# Designing a minibinder for a lipoyl-binding domain

Our target is a lipoyl-binding domain-containing protein from Lactobacillaceae.

Target sequence: MENENKYFWTKKDGDNVRLGLSKDAQDELGNVTYIDLPKAGSKLVAGDTFASIEAEKAVSDMPSPVSGTVVEVNPALKESPDALNGDWDEAWLLTLSESK

Starting minibinder: SLPTEEEIARLAKELLSREGAREFLAYSRRPALEEERRQYLEARARIRQALARGAERGMTEEDRREFLRYAAVLKELIREMRERQ

Every structure and outcome here comes from computational prediction rather than measurement.

## Binder helices 2 and 3 and the loop between them

We begin with R18K+R22E+L25M+R44H, three replacements on the binder's helix 2 and one on helix 3. Predicted outcome: a loss of affinity. Neither this variant nor the starting design can be placed on the target with confidence, so we cannot blame any particular contact. The starting design remains our template, the best design so far, on which each new round builds.

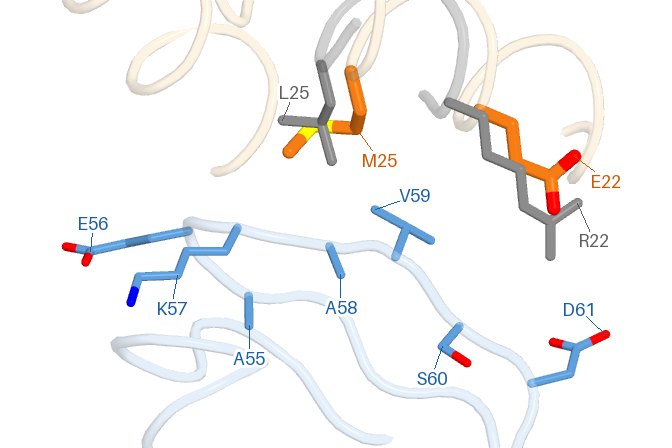
L25M and R22E near target residues A55 to D61, with old side chains in gray, new ones in orange and target residues in blue. In every panel, a dashed line is a polar contact in that particular model; the description keeps to bonds found in a majority of the models.

With R30S applied in the binder's loop, predicted binding is roughly maintained. We trade a long, positive side chain for a small polar one, but the binding position is uncertain both before and after. The template keeps its arginine.

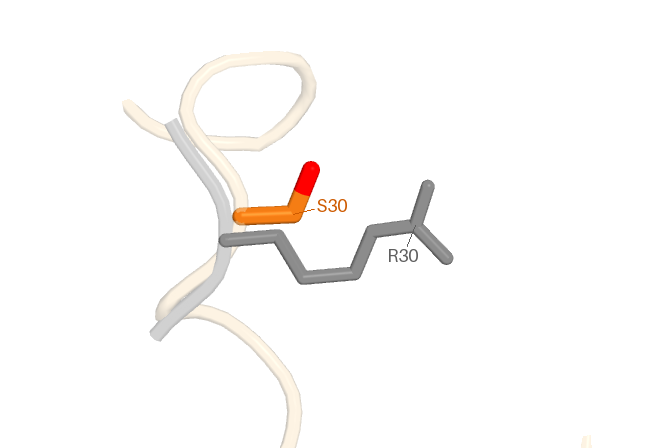
R30S, with no target residue close enough to be drawn.

As a result of R44F, on helix 3, computed affinity decreases. An aromatic ring takes the place of a positive charge. Perhaps that charge is useful, although without a reliable model of the complex we can only guess. We keep R44.

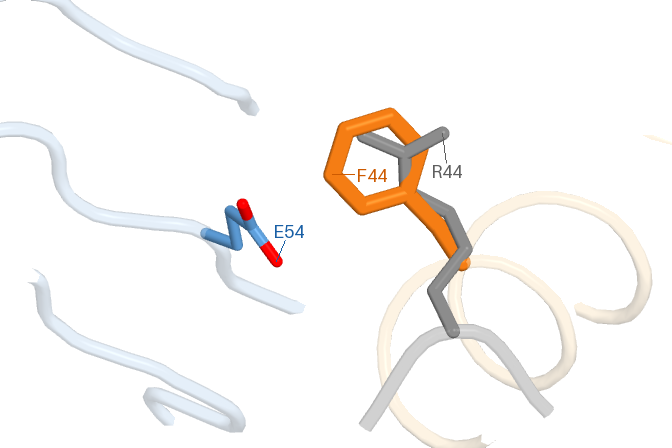
R44F beside target E54.

Next comes L41D, about one turn earlier on the same helix. Predicted outcome: essentially no change in affinity. The aspartate finds no lasting partner on the target, and the leucine version gives us no dependable contacts for comparison. The template stays as it is.

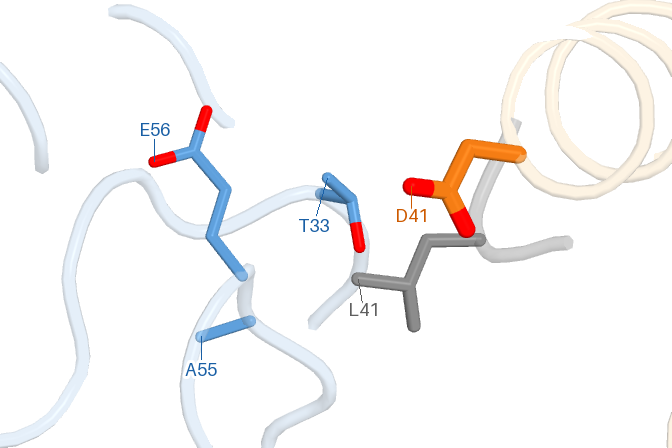
L41D near target T33, A55 and E56.

With A45T applied, also on helix 3, binding is expected to stay about the same. Threonine adds a hydroxyl group and a little bulk, but neither version settles into a clear position on the target, and we keep the alanine.

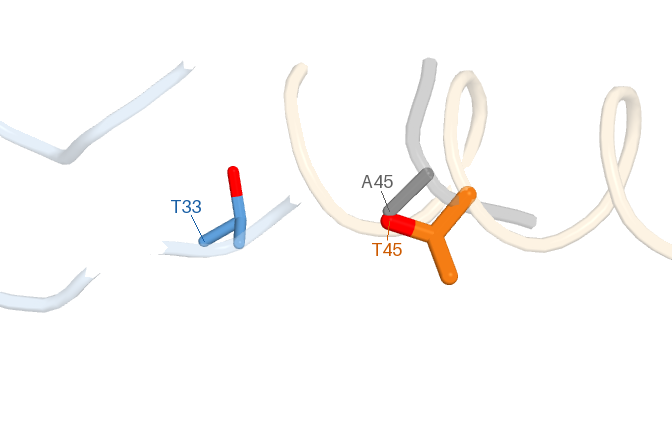
A45T beside target T33.

As a result of R48I, one turn further along, modelled affinity falls. Isoleucine is shorter than arginine, and its side chain can form neither salt bridges nor hydrogen bonds. With both complexes uncertain, contacts cannot tell us which difference matters. R48 stays.

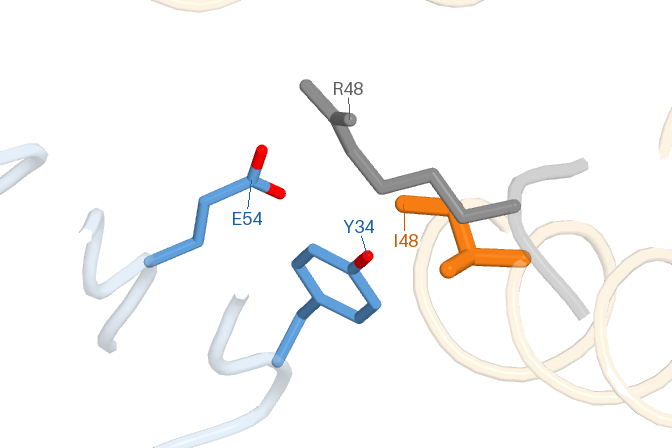
R48I near target Y34 and E54.

## The target's loop at E56 and K57 and nearby strands

The next round is L25F, on the binder's helix 2. Predicted outcome: a gain of affinity. We now have a complex we can read, in which binder F25 rests against target K57, A58 and V59. The broad ring plausibly covers these residues, including the hydrocarbon stem of the lysine, better than leucine can. F25 goes into the template.

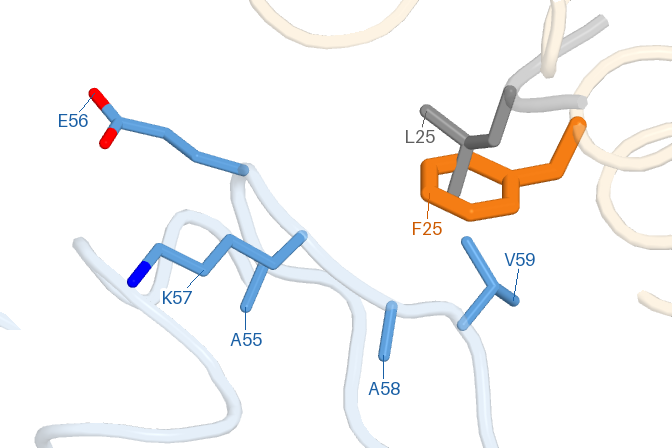
L25F near target residues A55 to V59.

With L41E applied on helix 3, predicted binding is greatly reduced. In the template, L41 lies against target E56; with glutamate, the binder loses its defined position. Repulsion between the two acids is a reasonable inference. Remember that aspartate here makes little difference in the starting design, which may have no settled interface to lose. We keep L41.

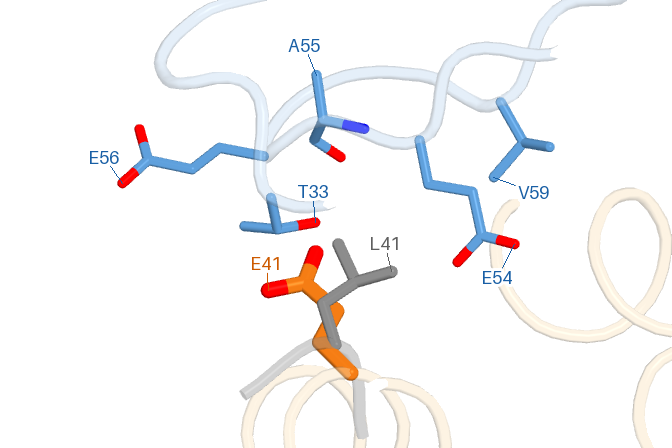
L41E near target T33, E54, A55, E56 and V59.

As a result of R22E+F25P+R44E+R48K, across helices 2 and 3, computed affinity drops sharply. Consider what the template has here: R22 forms a salt bridge with target D61, R44 and R48 both pair with target E54, and R48 also leans on target Y34. The variant reverses two of those charges and swaps the F25 ring, which covers target K57 to V59, for a helix-breaking proline. No reliable complex remains. We cannot divide the blame among the four replacements, and we keep none.

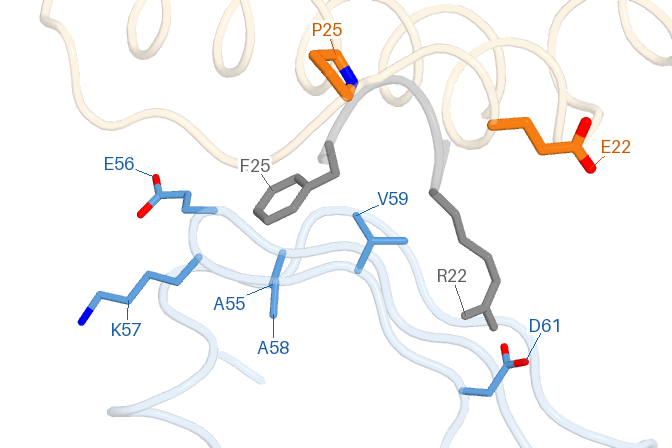
F25P and R22E, with the variant laid onto the earlier design's pose, near target A55 to V59 and D61.

Now take R48T alone. Predicted outcome: a large loss of affinity. The arginine touches both Y34 and E54 on the target, whereas the threonine variant cannot be placed with confidence. Threonine is polar, but it is uncharged and probably too short to serve both partners. The template is unchanged.

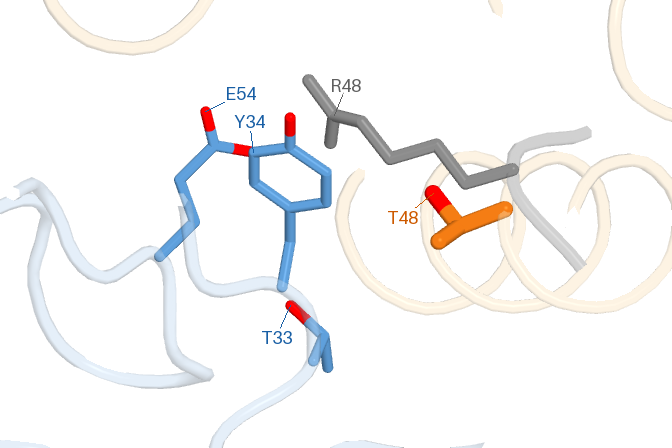
R48T near target T33, Y34 and E54.

With R48V applied, modelled binding is also much reduced. Again the arginine's contacts with target Y34 and E54 give way to an uncertain complex. Isoleucine, threonine and valine all branch close to the backbone, so limited reach and a poorer fit to a helix may both contribute. We keep R48.

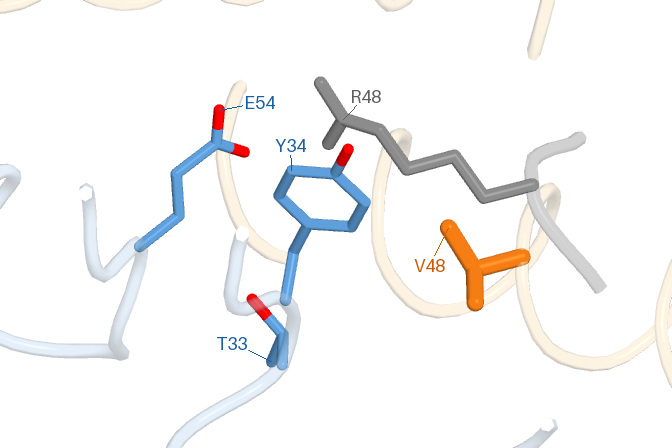
R48V near target T33, Y34 and E54.

## Binder helix 2 and the adjoining loop

As a result of R18F, on helix 2, predicted affinity increases greatly. The arginine makes a hydrogen bond to target S52 and a salt bridge with target D61. Phenylalanine gives up both and lies across target S52, V59, S60 and D61. Why might that be a good trade? Exposed polar contacts compete with water, and a flat ring may gain more by burying this stretch of strand surface. F18 joins F25 in the template.

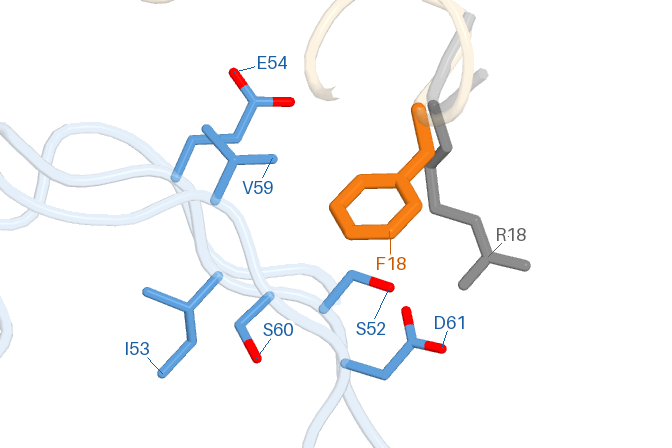
R18F near target S52 to E54 and V59 to D61.

We return to the binder's loop with R30E. Predicted outcome: a large loss of affinity. R30 has no consistent contact with the target, yet the variant loses its clear placement, so direct contacts do not explain this. Since serine is tolerated in the starting design, added negative charge facing an acidic target is one possible cause. R30 stays.

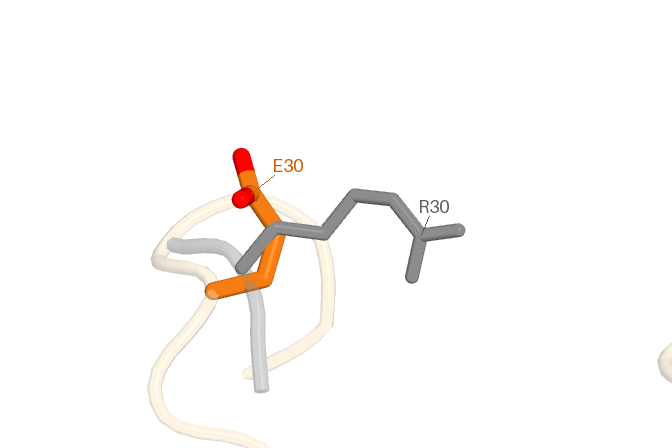
R30E, with the variant laid onto the earlier design's pose and no target residue close enough to be drawn.

With R22M applied on helix 2, binding is expected to be much weaker. In this template R22 only grazes target V59 and D61, but with methionine the whole complex becomes uncertain. Such light contact hardly accounts for the size of the effect; longer-range attraction to target D61 may be involved. We keep the arginine.

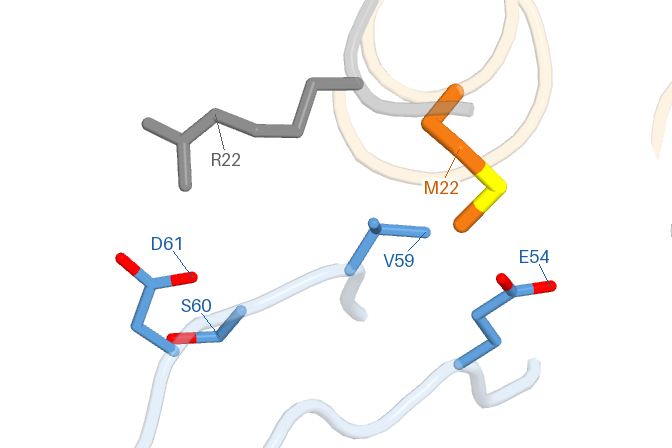
R22M, with the variant laid onto the earlier design's pose, near target E54, V59, S60 and D61.

## Binder helix 3 and its surroundings

As a result of R48Y, computed affinity increases. Tyrosine preserves the packing against target Y34 and replaces the salt bridge to target E54 with a hydrogen bond. Elsewhere, binder A45 now meets target T33, and binder R57 forms a salt bridge with target E79. So position 48 can do without a positive charge. What arginine and tyrosine share, and the three branched residues lack, is a long reach with a flat surface and a hydrogen-bond donor at the tip, which is probably what counts. Y48 enters the template.

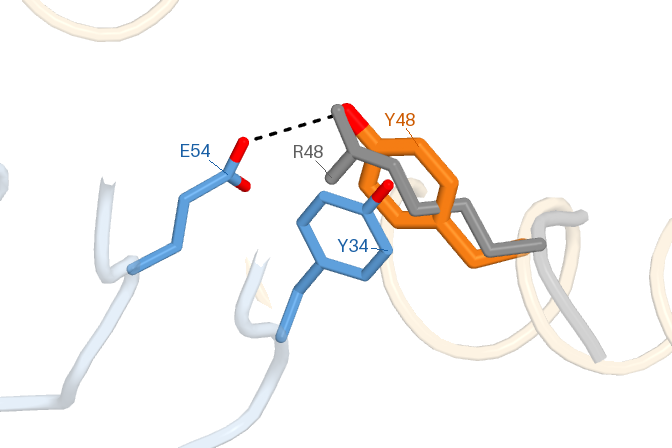
R48Y near target Y34 and E54.

Next is I8L+G20D+A50I+L51E, with one replacement on helix 1, one on helix 2 and two on helix 3. Predicted outcome: a gain of affinity. None of these positions holds a steady contact with the target, before or after. However, binder F18 gains packing against target E54, and binder R53 against target E79. The effect may be indirect, perhaps through steadier or slightly shifted helices, and we cannot credit any single replacement. All four are carried forward.

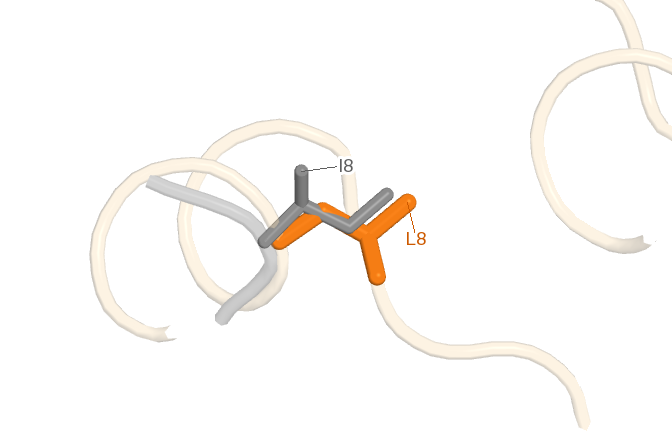
I8L, with no target residue close enough to be drawn.

With R44P applied, predicted binding is severely reduced. We lose the arginine's salt bridge with target E54, and the binder no longer has a clear position. Proline probably distorts helix 3 as well, although the earlier loss with phenylalanine suggests that the arginine itself matters. R44 stays.

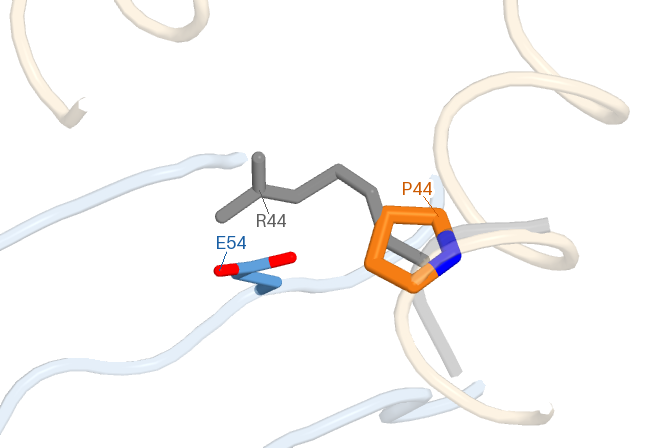
R44P, with the variant laid onto the earlier design's pose, beside target E54.

As a result of Y48D, modelled affinity falls steeply. The ring against target Y34 and the hydrogen bond to target E54 are gone, and no dependable complex emerges. Aspartate is short and would bring a negative charge toward that glutamate, which fits our reading of this position. We keep Y48.

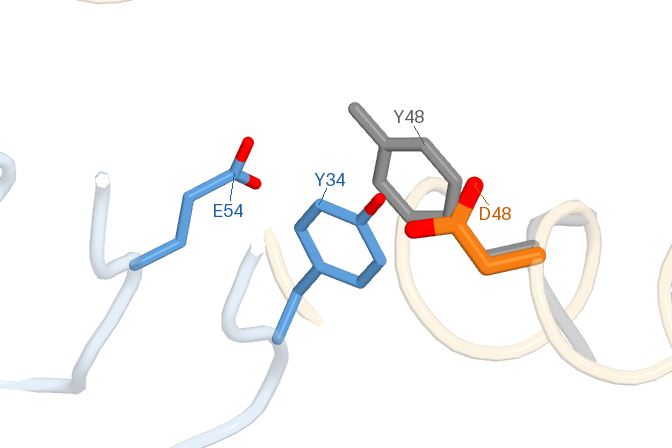
Y48D, with the variant laid onto the earlier design's pose, near target Y34 and E54.

One turn along helix 3, we come to A52I. Predicted outcome: a loss of affinity. Both alanine and isoleucine sit against target E79, so the contacts alone do not explain the difference. The larger, branched side chain may crowd a spot where the helix passes close to the target. The template keeps A52.

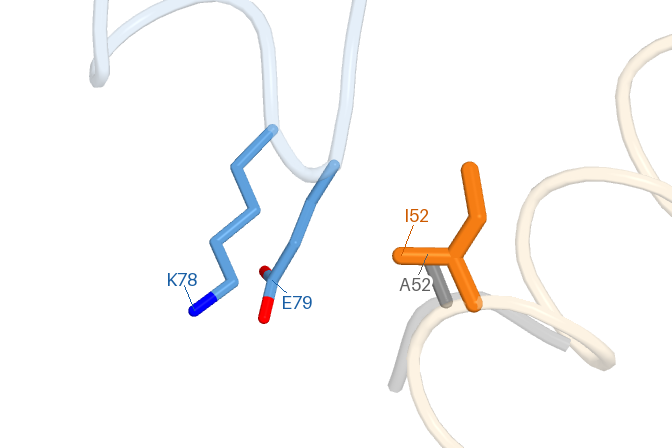
A52I near target K78 and E79.

## The interface as a whole

The best design overall carries I8L+R18F+G20D+L25F+R48Y+A50I+L51E. It is predicted to bind far better than the starting design, and its interface is modelled with confidence.

Final sequence: SLPTEEELARLAKELLSFEDAREFFAYSRRPALEEERRQYLEARARIYQIEARGAERGMTEEDRREFLRYAAVLKELIREMRERQ

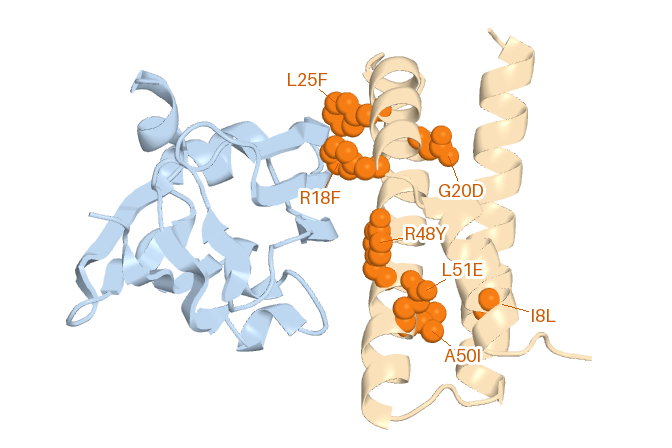
The final complex, with the target in pale blue, the binder in pale orange and side chains that differ from the start as orange spheres.

So what does this target want? The predictions favor aromatic rings supported by positive charges. On binder helix 2, that means F18 against target S52, E54, V59 and S60, F25 against target E56 to V59, and R22 touching target V59 while pairing with D61.

On binder helix 3, they favor R44 paired with target E54, and a long, flat hydrogen-bond donor at position 48 to meet target Y34 and E54, with tyrosine the best of those tried. Small residues fit at binder positions 45 and 52, against target T33 and E79 respectively. Further along, binder R53 and R57 meet target E79 and binder E56 pairs with target K78, although no round tests those three binder residues.

The predictions argue against glutamate at binder positions 30 and 41, short or branched side chains at 48, isoleucine at 52, proline in the contacting helices, and giving up R22 or R44. They tolerate acids at binder positions 20 and 51, which make no steady contact, at least in the combination we see here. Where the binder faces the target's own acids, they favor keeping negative charge away.